Side-chain changes in a nanobody against a bacterial DUF3224 protein

The target is a bacterial DUF3224 domain-containing protein: MSTSATGQFDTISWDEHPFGEANGGSKLARATVTNVFRGDIEGRGTLEYLMVYHDDESATFIGLEQVVGRLADREGSFVLQHSGTYRDSVATGTWTVVPGSGTGDLSGLTGEGSFEARHGQPATYTLRLTLD

The starting binder is a 117-residue nanobody: EVQLVESGGGLVQPGGSLRLSCAASGGSLSIGTVGWFRQAPGKEREFVAAIVFMFNVTAYADSVKGRFTISADNSKNTAYLQMNSLKPEDTAVYYCAKGYGNDFDDWGQGTLVTVSS

Structure prediction before any mutation:
């Protein structure tokens, strides 16, 4: 069964620590982040990002986010793998549901999606999800 | 290097309000973190507020939470600190800083805020 999930999330905490410098002056950082999901997903995400800040005022990031909550009437949790970039005050990224990460009524969940976050606005997301 | 210039400080009575500005040049405020810090005479510099631009996340010291609000206007390359319900213990030189995470590379010269009855 395939379905689409759309909505918004707000980032409510961001705890970032630098851990290195790459060749050419790029900065490396990690962040522990908490998100609140609204829309077709209702729940809370706990996210760990690894990031590179580039010299051209952009960033690249990857991460894992455990989302606990509800997709429609299905309760449980799942893990999203993040990959994305920040440039010109816009973060964009792609999501993959980590296979095997679903729990409860979300057991067997797979899928892919994306998000966009503009500075000063809630992020918007779209996921195409499959159960079974 | 980003140059930061604070303005808006002054003398105000307890209970009053001030809005500080931090104008940036030579670089953008639209990535990383902008923070406000303050230093009272004879004391260590302390954190006041910060905004992380990537996801518009704000943080505040407990002593100012609910009274101060950090914001930014990217079109003006300027950050702000709205300070309401000011108390004598808020008297300090206020500094704007820019960096990444907790690592602030660029600092302004400071603007004096005096709260006195």
């Amino acid at each position: 069964m395939s379905t689409s999930a759309t909505g918004q999330f707000d980032t409510i905490s961001w705890d970032e620590h630098p851990f290195g410098e790459a060749n050419g002056g790029s900065k490396l950082a990690r962040a522990t982040v908490t998100n609140v999901f609204r829309g077709d997903i209702e729940g809370r995400g706990t996210l760990e990002y690894l990031m590179v800040y580039h010299d051209d005022e952009s960033a690249t990031f990857i991460g894992l986010e455990q989302v606990v909550g509800r997709l429609a009437d299905r309760e449980g949790s799942f893990v999203l793998q993040h990959s994305g970039t920040y440039r010109d005050s816009v973060a964009t990224g792609t999501w993959t549901v980590v296979p095997g990460s679903g729990t409860g009524d979300l057991s067997g969940l797979t899928g892919e999606g994306s998000f966009e976050a503009r500075h000063g606005q809630p992020a918007t997301y779209t996921l195409r999800l499959t159960l079974d | 290097e980003v140059q930061l210039v604070e303005s808006g400080g002054g003398l105000v009575q307890p209970g009053g309000s001030l809005r500080l500005s931090c104008a940036a040049s030579g670089g953008s405020l639209s990535i990383g973190t902008v923070g406000w810090f303050r230093q009272a005479p004879g004391k260590e510099r302390e954190f006041v507020a910060a905004i992380v631009f990537m996801f518009n996340v704000t943080a505040y010291a407990d002593s100012v939470k609910g009274r101060f609000t950090i914001s930014a206007d990217n079109s003006k390359n300027t950050a702000y600190l709205q300070m309401n319900s000011l108390k004598p213990e808020d008297t300090a030189v206020y500094y704007c800083a820019k960096g990444y995470g907790n690592d602030f590379d660029d600092w302004g010269q400071g603007t004096l805020v005096t709260v006195s009855s």

Numbering runs sequentially along each chain, not by an antibody scheme. All structures and binding effects here come from computation rather than experiment.

The site consists of target strands and adjoining loops. The binder's CDR1 lies against target Y53, E57 and Y86. CDR2 covers a largely hydrophobic target patch including W14, A91 and A117 and reaches the H119 loop, while CDR3 meets E16 and K27. Each mutant is built on the best design so far, the incumbent, and compared with it.

The first mutant combines I31L in CDR1 with F53W and M54F in CDR2. Binder I31 rests against target Y53, E57, S58 and Y86, binder F53 against H119, and M54 against W14, M51, F61 and Y86. When modeled, the combination appears to leave binding about the same, so the starting design stays. L31 keeps the same partners, W53 retains only a backbone hydrogen bond to H119, and F54 shifts toward target A91 and the H119 loop. These changes could be individually neutral or could offset one another.

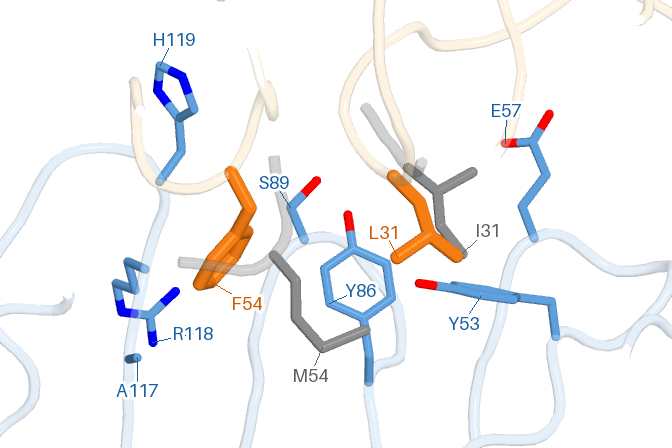
Binder changes M54F and I31L, with old side chains gray, new ones orange, and target residues including Y53, Y86 and H119 blue. The close-ups each come from a single predicted structure, whose polar contacts are dashed; the description keeps to bonds found in a majority of the models.

I31Y alone replaces the isoleucine lying among target Y53, E57, S58 and Y86. This mutant is predicted to engage the target less strongly than the incumbent. The tyrosine loses S58 but keeps the other partners, so a large ring may simply fit this spot less well.

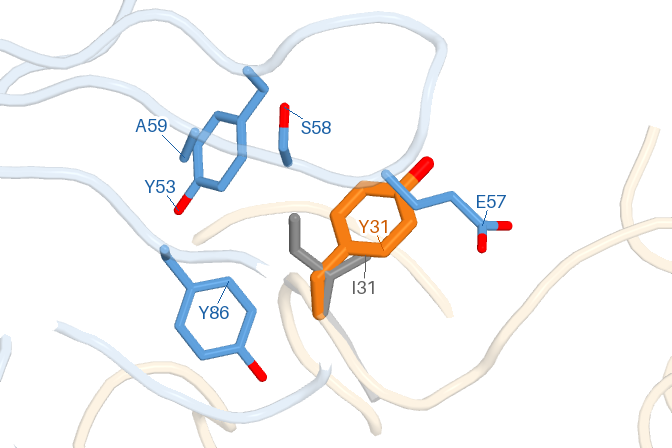
Binder I31Y beside target Y53, E57, S58 and Y86.

S30D, N56E and N102D put an acid in each CDR. Beforehand, S30 hydrogen-bonds through its backbone to target Y86, N56 leans on H119 and G120, and N102 only grazes E16 and H17. In the simulated complex, the mutant is predicted to bind more favorably, and it becomes the incumbent. D30 adds a hydrogen bond to target S89, E56 bonds to the G120 backbone, and D102 bonds to H17 and, backbone to backbone, to E16. The added polar contacts probably help, though no single change can take the credit.

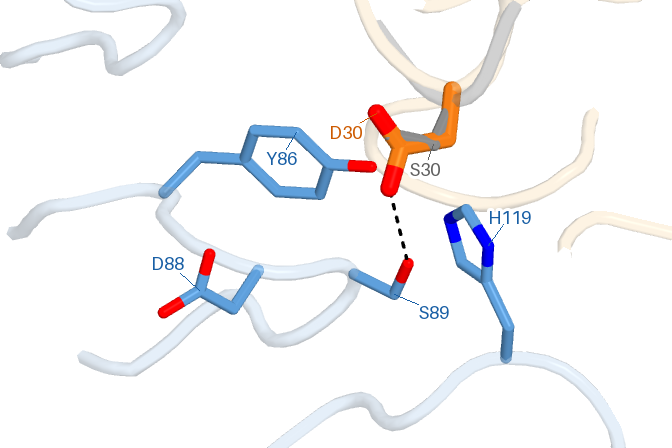
Binder S30D near target Y86, S89 and H119.

Next come F53L, E56P and Y100Q. Binder F53 and E56 both contact the target's H119 loop, while Y100 in CDR3 lies against target K27 and Y53. Predicted binding is severely impaired. L53 keeps only its backbone bond, P56 has no lasting contact, and Q100 loses K27. Proline cannot replace glutamate's side-chain hydrogen bond and may distort CDR2, but its share of the loss is unknown.

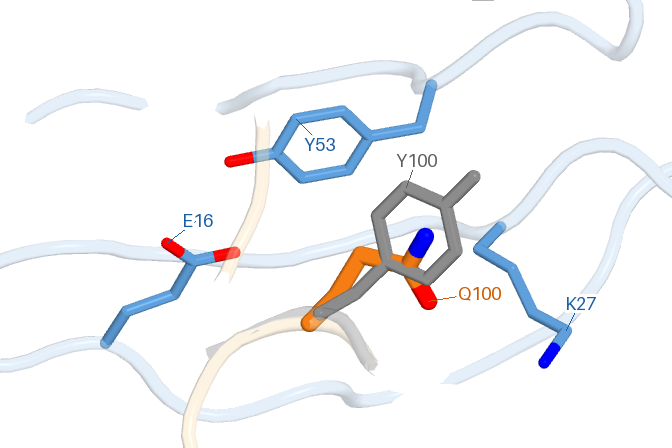
Binder Y100Q with target E16, K27 and Y53.

G27A adds a methyl group to a CDR1 glycine that just brushes target E57. In the model it appears to leave binding essentially unaffected, and it is not kept. Alanine makes the same marginal contact, presumably too little to matter.

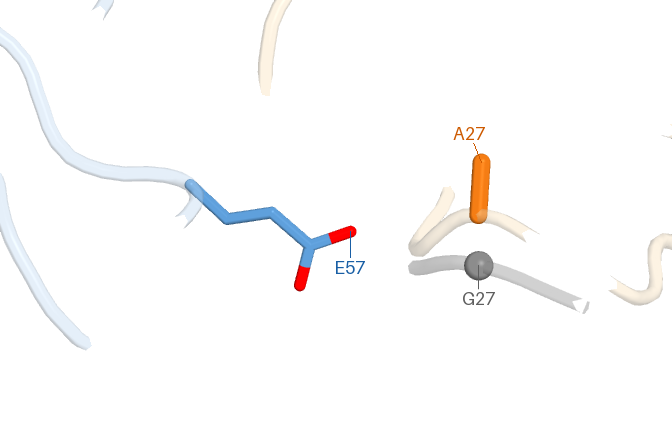
Binder G27A next to target E57.

Y100I swaps the ring resting on target K27 and Y53 for a branched aliphatic side chain. The mutant is computed to engage the target about as strongly as the incumbent, so tyrosine stays. Isoleucine keeps target Y53 and trades K27 for E16 and P18, which suggests that other hydrophobic packing can stand in for the ring.

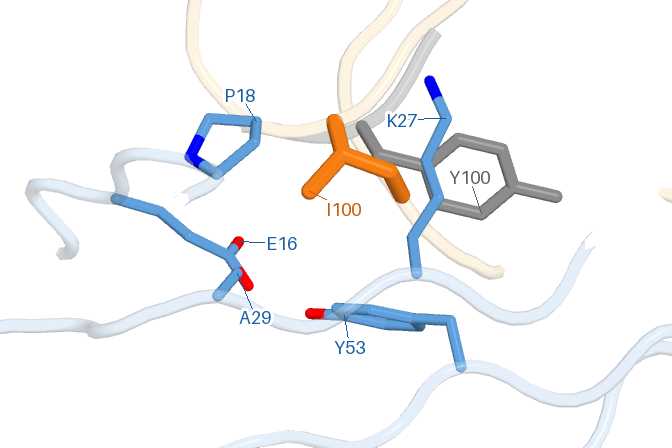
Binder Y100I among target E16, P18, K27 and Y53.

G27R, D30S and D105Y alter the glycine near target E57, the aspartate bonded to Y86 and S89, and the CDR3 aspartate that forms a salt bridge with K27. In simulation, this mutant is predicted to bind less favorably than the incumbent. R27 gains a salt bridge to target E57, but S30 loses S89 and Y105 merely rests against K27. Giving up the acids may cost more than the arginine returns, although binder M54 also shifts its contacts.

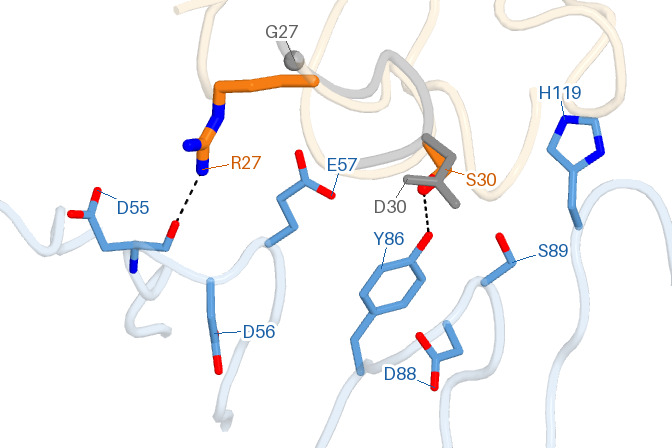
Binder D30S and G27R with target D55, E57, Y86 and S89.

M54F now comes alone, replacing a methionine that touches target W14, M51, Y53, F61 and Y86. Binding-wise, the prediction is improved, and this mutant becomes the incumbent. The ring sits against target Y86, A91, A117, R118 and H119, and the residue's backbone bonds to that of G120. Binder D30 and E56 also gain hydrogen bonds to H119, so phenylalanine seems to settle the binder against that loop. In the first mutant, its benefit may have been masked by the accompanying changes or may have needed the acids added since.

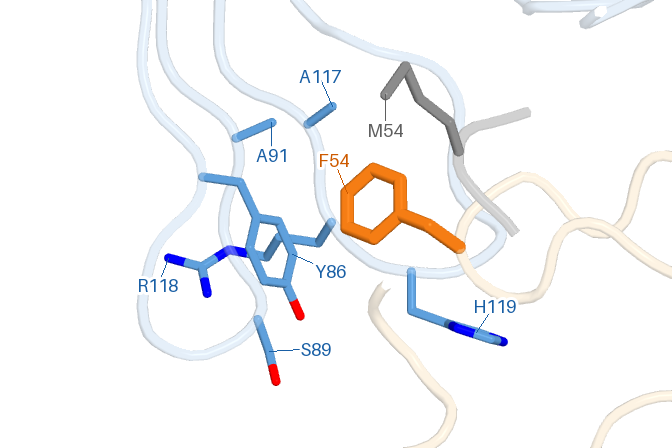
Binder M54F, with the old binder laid onto the new pose, among target Y86, A91, A117 and H119.

D30S by itself removes the carboxylate now hydrogen-bonded to target Y86 and H119. The mutant is expected to engage the target less strongly than the incumbent. Serine holds Y86 but not H119, and binder F53 stops packing against that histidine too. Aspartate's ability to bridge these target residues is the likely difference.

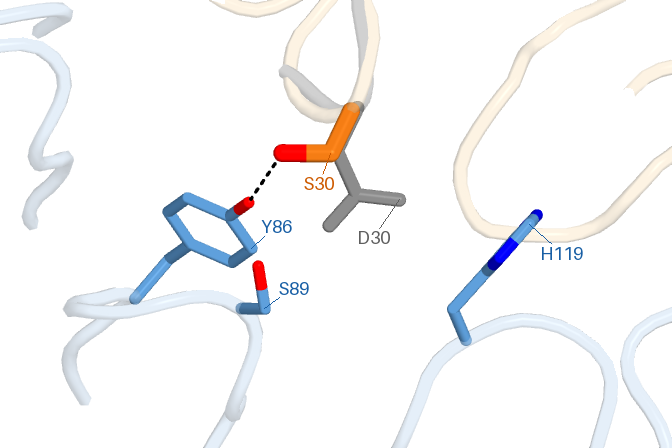
Binder D30S beside target Y86, S89 and H119.

F54Y, Y100K and D105S change the ring beside the target's H119 loop, the tyrosine on target K27 and Y53, and the aspartate paired with K27. As modeled, they appear to impair binding greatly. No reliable bound arrangement emerges, so contacts cannot explain the result. Adding a positive charge while removing a negative one near a target lysine is one plausible problem.

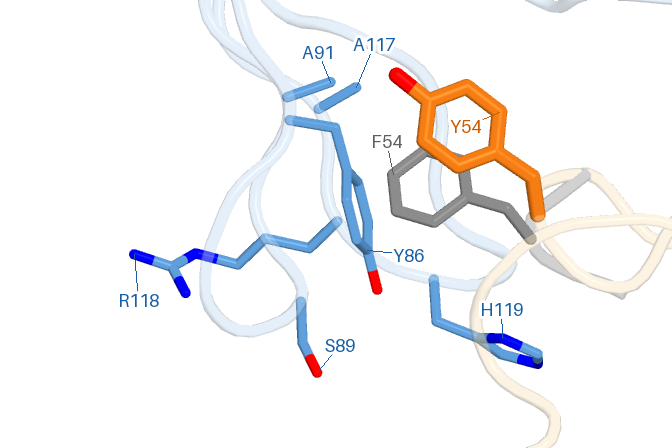
Binder F54Y, with the mutant laid onto the earlier design's pose, near target Y86, A91, A117 and H119.

F54Y alone adds just a hydroxyl to the ring lying among target Y86, A91, A117, R118 and H119. In the simulated complex it is predicted to bind far less favorably than the incumbent. Y54 keeps the G120 backbone bond and hydrogen-bonds to the target backbone at S89, A91 and A117, but loses nonpolar packing with the alanines. Burying a hydroxyl means stripping away its water and finding room for it, and the new bonds may not repay that cost.

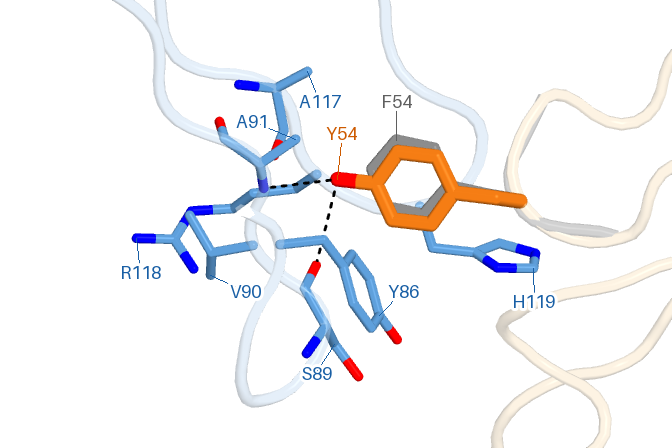
Binder F54Y with target Y86, S89, A91, A117 and H119.

S28R, F54M and G101P span all the CDRs. Binder S28 and G101 make backbone hydrogen bonds to target E57 and E16 respectively, and F54 fills the space between Y86 and the H119 loop. Computed binding is heavily impaired. R28 keeps its bond and adds packing against E57, whereas M54 touches only Y86 and A91. P101, which has no amide hydrogen to donate, contacts E16 without bonding to it. The losses at 54 and 101 could both contribute.

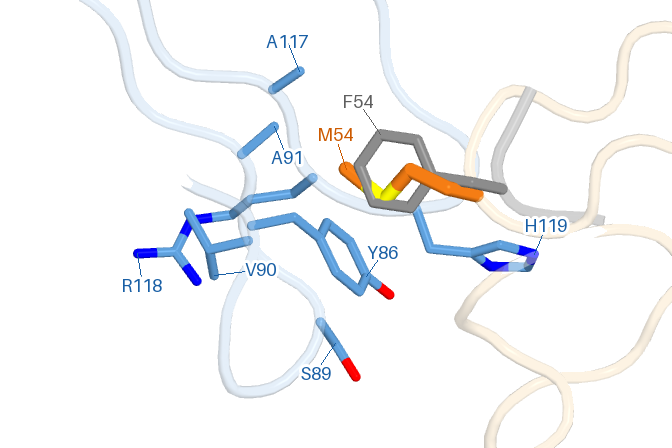
Binder F54M among target Y86, A91, A117 and H119.

F54N, F55M and E56L rewrite a stretch of CDR2 where F54 and E56 hold the target's H119 loop and F55 covers T11 and W14. The mutant is predicted to engage the target less strongly than the incumbent. N54 hydrogen-bonds to Y86 and H119 but leaves the target's alanines, M55 keeps only W14, and L56 hardly reaches the loop. The new polar contacts probably make up for only part of what is lost.

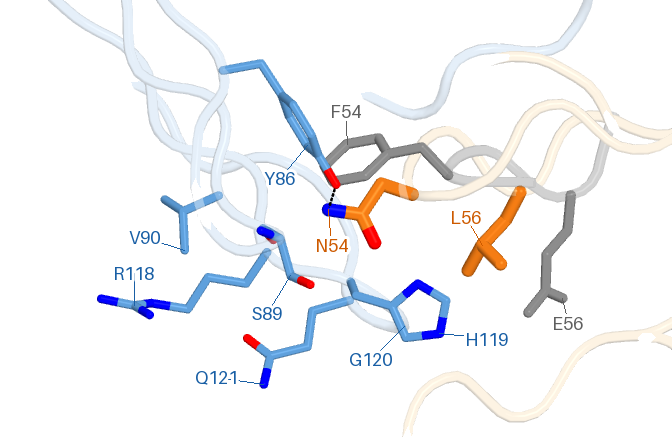
Binder F54N and E56L near target Y86, H119 and G120.

S28K puts a lysine at the CDR1 position whose backbone bonds to target E57. When modeled, it appears to impair binding. The bond survives and lysine adds packing against E57, without forming a salt bridge. These contacts do not explain the decline.

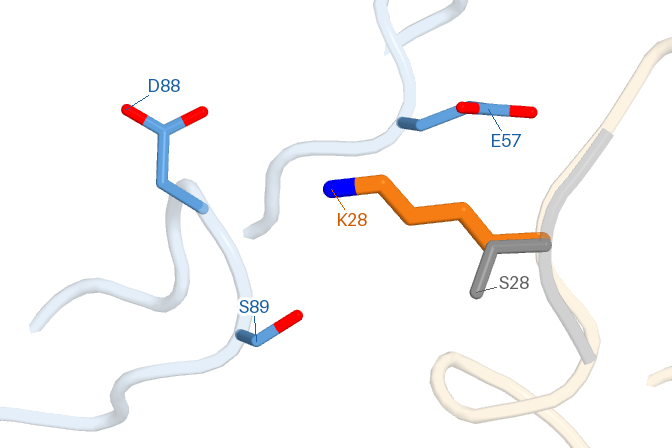
Binder S28K with target E57, D88 and S89.

F54L places an aliphatic side chain where the ring contacts target Y86, A91, A117, R118 and H119. The mutant is computed to bind far less favorably than the incumbent. Leucine loses A91, A117 and the G120 backbone bond, and binder D30 lets go of H119. Hydrophobicity alone seems insufficient without the reach and flat shape of the ring.

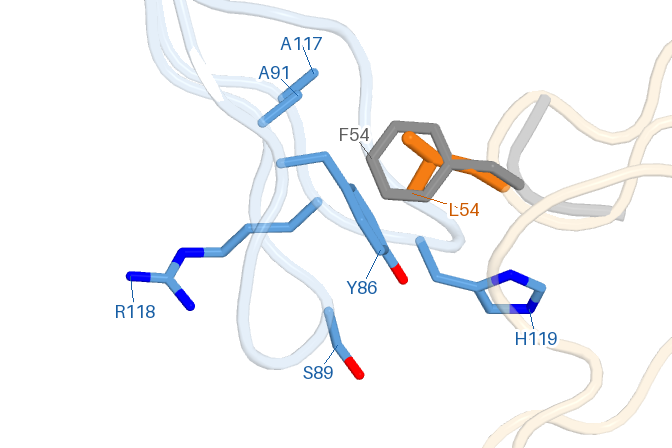
Binder F54L among target Y86, A91, A117 and H119.

The best design overall carries S30D, M54F, N56E and N102D, and is predicted to bind far better than the start, with a confidently modeled interface. Its sequence is: EVQLVESGGGLVQPGGSLRLSCAASGGSLDIGTVGWFRQAPGKEREFVAAIVFFFEVTAYADSVKGRFTISADNSKNTAYLQMNSLKPEDTAVYYCAKGYGDDFDDWGQGTLVTVSS

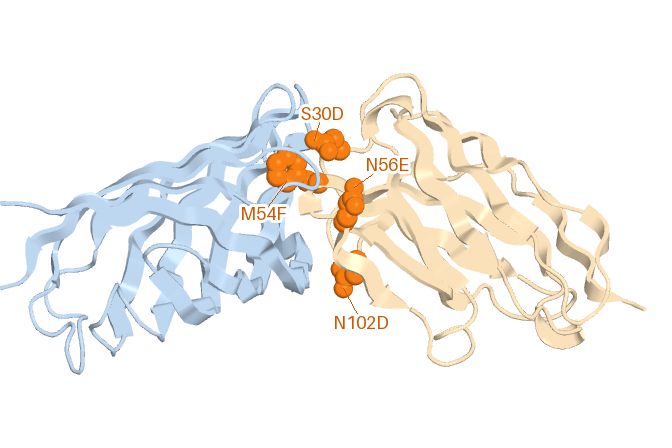
The final complex, with the target pale blue, the binder pale orange, and side chains that differ from the start as orange spheres.

For this target, the predictions most clearly favor phenylalanine at binder position 54, reaching target A91 and A117 beside the H119 loop, supported by an aspartate at 30 that bridges Y86 and H119. Acids at 56 and 102 supply hydrogen bonds to target H119 and H17, though their benefit is seen only as part of a group. The rest of the modeled interface uses hydrophobic side chains at binder 31, 55 and 100, the backbones of S28 and G101, and D103 and D105 facing target K27. Binder position 100 accepts isoleucine as well as tyrosine, and 27 accepts alanine.

The predictions argue against tyrosine, leucine or a return to methionine at binder 54, serine at 30, tyrosine at 31 and lysine at 28. Prolines at 56 or 101 and removal of D105 also look risky, although that evidence comes only from combined changes.